# Fitting an antibody to a YcfA family protein

The surface this antibody covers is a largely helical face of a YcfA family protein from candidate-phyla bacteria. Arginines and lysines sit among aromatic side chains, with loops around the edge.

Target: MPKPYPLRLLLRILKSKGFFFVSQTGSHAKYRKESTMTLTVIVPIHEKEITYGTFRSIVRQANLTKEDFNKK

Starting antibody Fv: VH: EVQLVESGGGLVQPGRSLRLSCTASGFTLSSYIMSWVRQAPGKGLEWVAEINKFLGEIHTEYAESVKGRFTISRDDSKSIVYLQMNSLRTEDTALYYCTRQHFGYRSSGGGDDDDLFVWGKGTTVTVSS VL: DIQMTQSPSSVSASVGDRVTITCRASQSVYNNLNWYQQKPGKAPKLLIYAASRLQSGVPSRFSGSGSGTDFTLTISSLQPEDFASYFCQQLKDLPYTFGGGTKVEME

All structures and binding effects here are computed predictions, not measurements. H: and L: mark the antibody's heavy and light chains, each numbered sequentially; unprefixed residues belong to the target. Each step modifies the running best, and its swaps carry forward only where stated.

## The helical face and its rim

Problem: Does pairing H:Gly104→Tyr with L:Lys92→Asn leave binding unchanged?

Solution: Yes, predicted binding is about the same. In CDR-H3, tyrosine rests against Val59, Thr65, Lys66 and Phe69, where glycine made little contact; L:92 stays peripheral. Hydrogen bonds to Tyr52 and Lys66 disappear elsewhere, perhaps offsetting the packing.

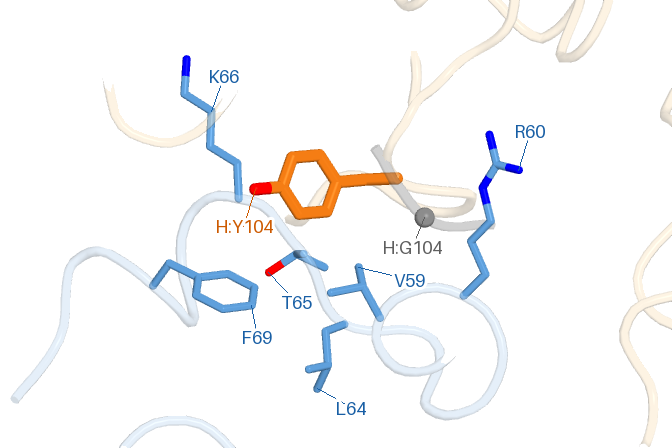
H:Gly104→Tyr near Val59, Lys66 and Phe69, with the old residue gray, the new orange and the target blue. Only one of the repeated predictions is pictured each time, with dashes for its possible hydrogen bonds; the text follows the consensus of the predictions, so the two can differ.

Problem: How do H:Leu55→Glu and H:Gln101→Glu compare with the running best?

Solution: The variant probably outperforms it, and both swaps stay. In CDR-H3, H:101 trades a hydrogen bond to Arg56 for salt bridges with Arg56 and Arg60, while H:55 only grazes the target. Charge pairing is a plausible cause, though neither swap is tested alone.

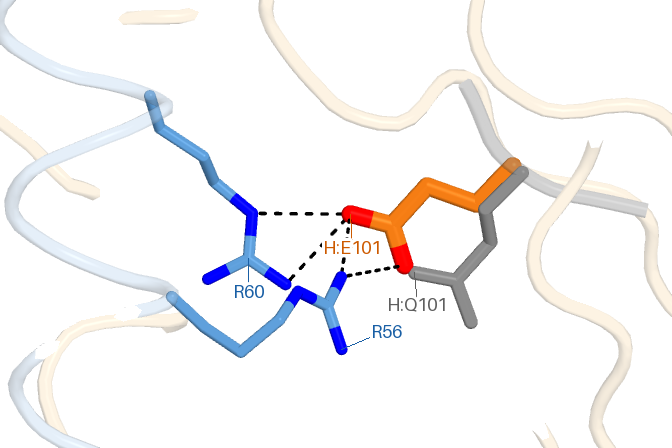
H:Gln101→Glu beside Arg56 and Arg60.

Problem: What would you expect from L:Asn32→Asp?

Solution: Expect roughly unchanged binding. This CDR-L1 asparagine skims Ser57 and Gln61; aspartate hydrogen-bonds to Ser57 and pairs with Arg60. Heavy-chain contacts with Pro2 and Asn63 lapse, possibly cancelling the gain.

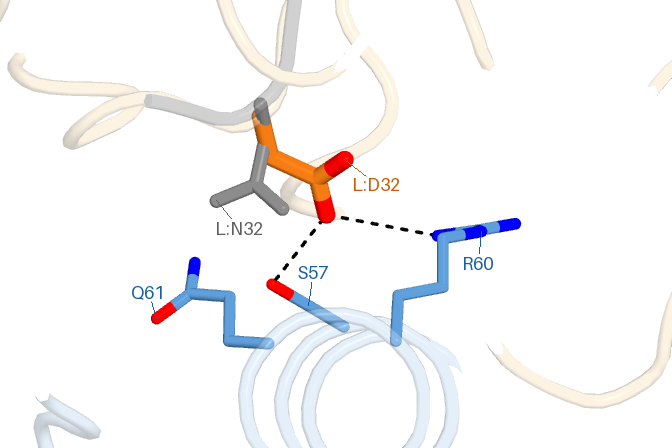
L:Asn32→Asp with Ser57, Arg60 and Gln61.

Problem: What impact do H:Ser30→Gly and H:Arg106→Asn have on binding strength?

Solution: Predicted strength is essentially unaffected. H:30 bonds to Lys66 through its backbone, which glycine preserves, and H:106 shifts its packing from Asn63 to Thr65.

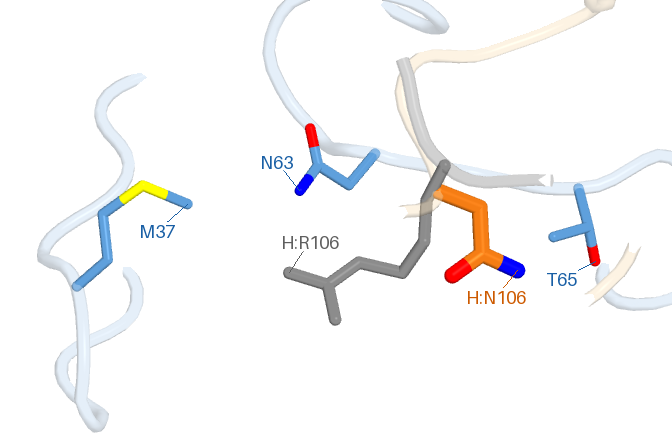
H:Arg106→Asn near Asn63 and Thr65.

Problem: Does combining H:Lys53→Glu and L:Leu94→Phe leave binding unchanged?

Solution: No, predicted binding goes up, and both swaps carry forward. The CDR-L3 leucine lies against Gly53; phenylalanine's broad ring also reaches Tyr52 and Arg56. H:53 keeps its backbone bond to Lys66 while turning negative near that lysine. Either change could contribute.

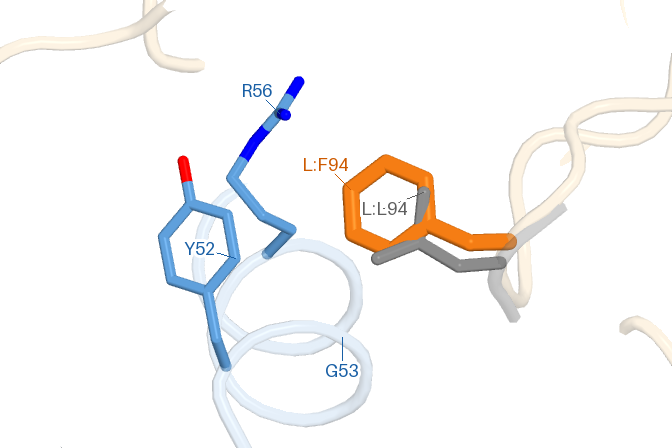
L:Leu94→Phe with Tyr52, Gly53 and Arg56.

## Around Phe55, Arg60 and Met37

Problem: How do H:His59→Leu and H:Phe103→Asp fare against the running best?

Solution: The variant probably underperforms it by a wide margin. Previously, histidine contacts Pro2 and Tyr52, and phenylalanine nestles among Phe55, Val59, Thr65, Lys66 and Phe69. The variant cannot be placed reliably, so its contacts are unknown, but a charge would likely suit that greasy patch poorly.

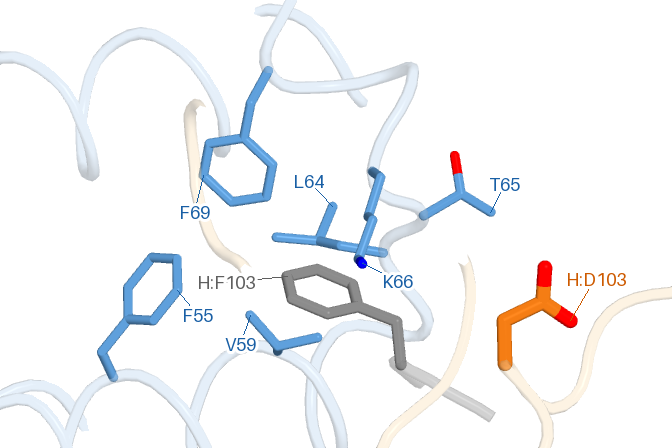
H:Phe103→Asp, overlaid on the earlier pose, near Phe55, Val59 and Phe69.

Problem: What should you expect from H:Arg106→Asn with L:Tyr96→Asp?

Solution: Expect weaker binding. H:106 keeps Asn63 but loses Thr65, while L:96 exchanges packing and a hydrogen bond with Arg60 for a salt bridge. Since the H:106 swap is tolerated in an earlier pair, suspicion falls on the missing tyrosine.

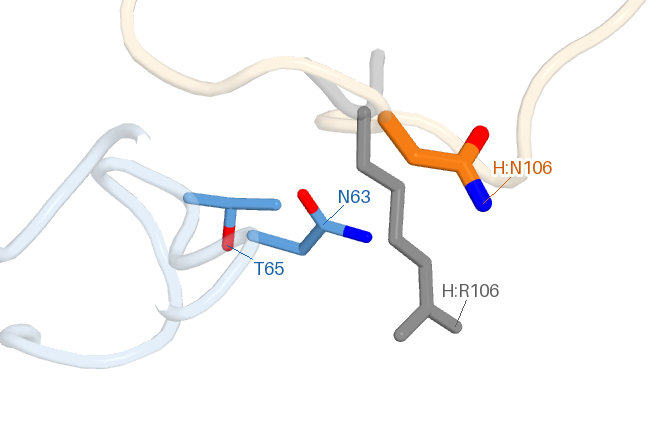
H:Arg106→Asn beside Asn63 and Thr65.

Problem: How do H:Ser107→Lys and L:Arg53→Trp affect binding strength?

Solution: Computed strength holds about level. H:107 goes from brushing Thr65 to having no stable partner. In CDR-L2, tryptophan retains Met37 and adds Leu39, without evident benefit.

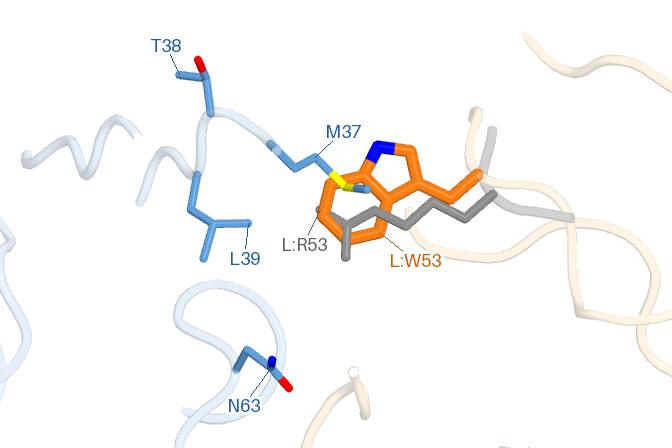
L:Arg53→Trp near Met37 and Leu39.

Problem: Does L:Asn32→Leu leave binding unchanged?

Solution: No, predicted binding rises sharply, and the swap stays. A hydrogen bond to Ser57 gives way to packing against Ser57, Arg60 and Gln61. Nearby, L:Tyr30 reaches Gln61 and L:Arg53 bonds to Asn63. Aspartate here makes little difference, suggesting that this spot rewards covering the carbon portions of polar side chains.

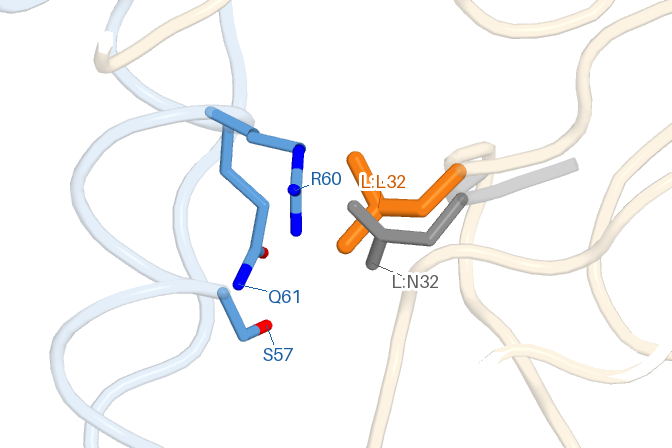
L:Asn32→Leu with Ser57, Arg60 and Gln61.

Problem: How do L:Tyr30→Phe and L:Tyr96→Phe compare with the running best?

Solution: The variant probably underperforms it. Both positions lose a hydroxyl. L:30 still contacts Ile42 and Gln61, but L:96 gives up its hydrogen bond and most packing with Arg60, making it the likelier cause.

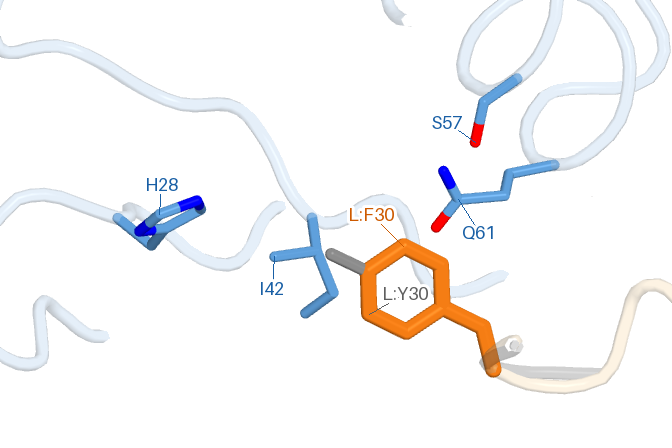
L:Tyr30→Phe near Ile42 and Gln61.

Problem: What would you expect from H:Ser31→Thr plus H:Phe103→Met?

Solution: Expect weaker binding. H:31 remains marginal beside Lys66. Methionine keeps most of the ring's partners but loses Thr65, and the links from H:Glu101 to Arg56 and L:Arg53 to Asn63 vanish. A flexible chain may fill this patch less well.

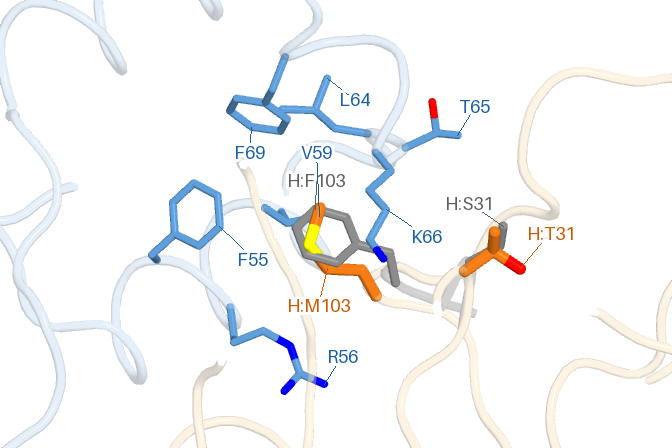
H:Phe103→Met and H:Ser31→Thr with Phe55, Val59, Lys66 and Phe69.

## From the N-terminus to Arg60

Problem: What does H:Glu57→Asp do to binding strength?

Solution: Modelled strength is about the same. The shorter CDR-H2 acid forms a salt bridge with Lys3 in place of packing, while H:His59 loses Pro2. It looks like an even trade.

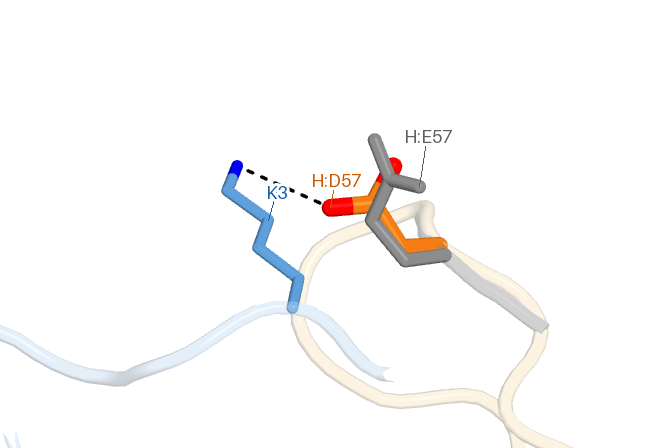
H:Glu57→Asp beside Lys3.

Problem: Does L:Leu91→Tyr leave binding unchanged?

Solution: No, predicted binding goes down. Both residues lie against Arg60 and bond to it through the backbone, so local contacts don't explain the drop. Losses at Pro2 and Asn63 may reflect a shift to accommodate the ring.

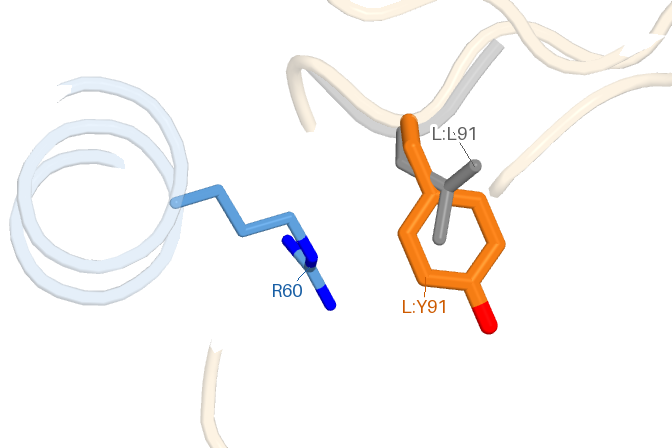
L:Leu91→Tyr beside Arg60.

Problem: How do L:Arg53→Tyr and L:Leu91→Glu fare against the running best?

Solution: The variant probably falls short. L:53 keeps Met37 but loses its Asn63 bond. L:91 replaces packing and a backbone bond to Arg60 with a salt bridge. Despite new contacts elsewhere, H:Glu101 loses its Arg56 bridge and L:Tyr96 its Arg60 bond, hinting that another acid unsettles this network.

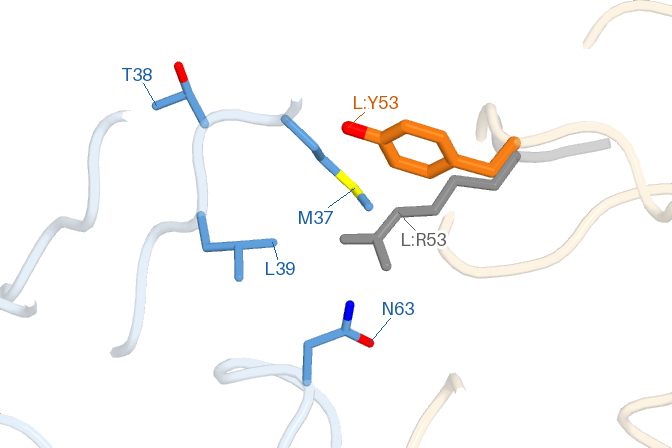
L:Arg53→Tyr near Met37 and Asn63.

## The Phe69 patch and the Asn63 loop

Problem: What should you expect from H:Glu55→Asp with H:Phe103→Trp?

Solution: Expect weaker binding. Shortening H:55 removes the salt bridge it makes with Lys72 in the running best. Tryptophan keeps Phe55, Lys66 and Phe69 but loses Val59 and Thr65. Reach and shape could both matter.

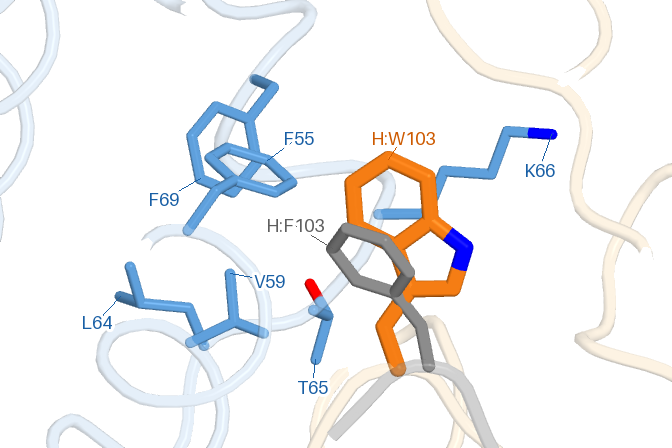
H:Phe103→Trp with Phe55, Val59, Thr65 and Phe69.

Problem: What impact do H:Phe54→Leu and L:Tyr30→Leu have on binding strength?

Solution: Predicted strength falls steeply, and the antibody docks differently. H:54 leaves Tyr5, Phe55 and Phe69 for Ile42, while L:30 moves from Ile42 and Gln61 to Thr65 and Lys66. One or both rings may help set the orientation.

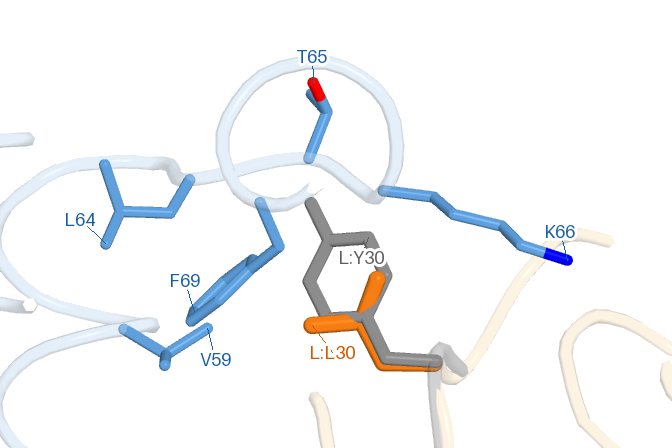
L:Tyr30→Leu near Thr65 and Lys66, with the old binder overlaid on the new pose.

Problem: Does pairing H:Gly104→Ser with H:Tyr105→Glu leave binding unchanged?

Solution: No, computed binding goes down. Serine bonds to the backbone of Leu64, which glycine only brushes. H:105 gains a backbone bond to Asn63 but stops covering Arg60. The new polar contacts may not repay that loss.

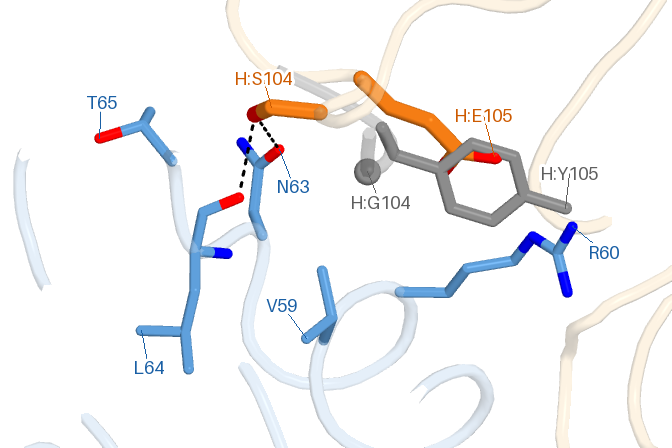
H:Gly104→Ser and H:Tyr105→Glu with Arg60, Asn63 and Leu64.

Problem: How do H:Phe103→Leu and L:Tyr96→Ser compare with the running best?

Solution: The variant is predicted to do far worse. Leucine picks up Arg56 and a backbone bond to Arg60 but loses Thr65 and Phe69. Serine makes no lasting contact where tyrosine holds Arg60. Losing both rings apparently outweighs gains elsewhere, including a salt bridge from H:Arg106 to Asp68.

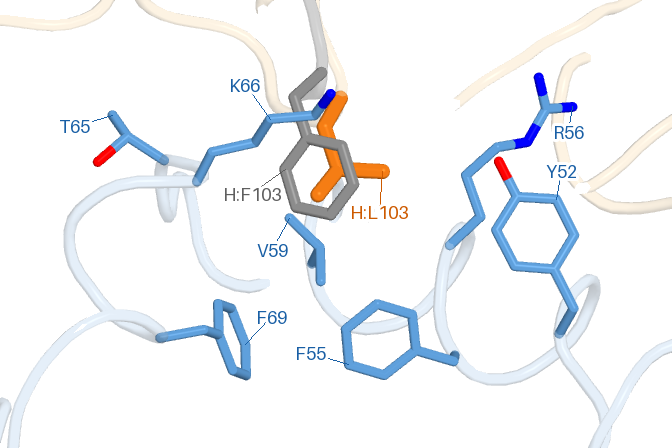
H:Phe103→Leu with Phe55, Arg56, Val59 and Phe69.

## The whole interface

The best design overall carries H:Lys53→Glu, H:Leu55→Glu, H:Gln101→Glu, L:Asn32→Leu and L:Leu94→Phe. It is predicted to bind far better than the start, with a confidently modelled interface.

Final design: VH: EVQLVESGGGLVQPGRSLRLSCTASGFTLSSYIMSWVRQAPGKGLEWVAEINEFEGEIHTEYAESVKGRFTISRDDSKSIVYLQMNSLRTEDTALYYCTREHFGYRSSGGGDDDDLFVWGKGTTVTVSS VL: DIQMTQSPSSVSASVGDRVTITCRASQSVYNLLNWYQQKPGKAPKLLIYAASRLQSGVPSRFSGSGSGTDFTLTISSLQPEDFASYFCQQLKDFPYTFGGGTKVEME

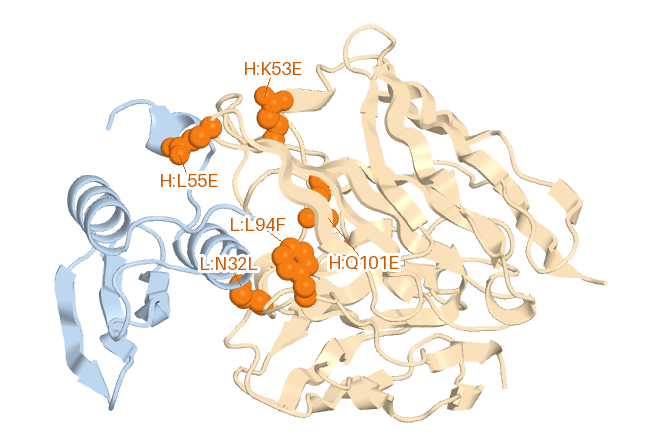
The final complex, with the target pale blue, the binder pale orange and side chains that differ from the start as orange spheres.

The predictions favor meeting Arg56 and Arg60 with both charge and packing. Glutamates at H:50 and H:101 supply the salt bridges, surrounded by L:Leu32, L:Leu91, L:Phe94, L:Tyr96 and H:Tyr105. Leucine at L:32 has the clearest support, because it is tested alone. Extra acids at L:32, L:91 or L:96 reach Arg60, yet none of those variants improves.

Over Phe55 and Phe69, the predictions favor phenylalanine at H:103 and H:54, with glutamates at H:53 and H:55 near the target's lysines. Every variant replacing H:Phe103 or L:Tyr96 does worse, although each includes a second swap. They also favor keeping L:Tyr30 against Ile42, avoiding tyrosine at L:91, and not giving up a well-seated ring just to add a polar contact.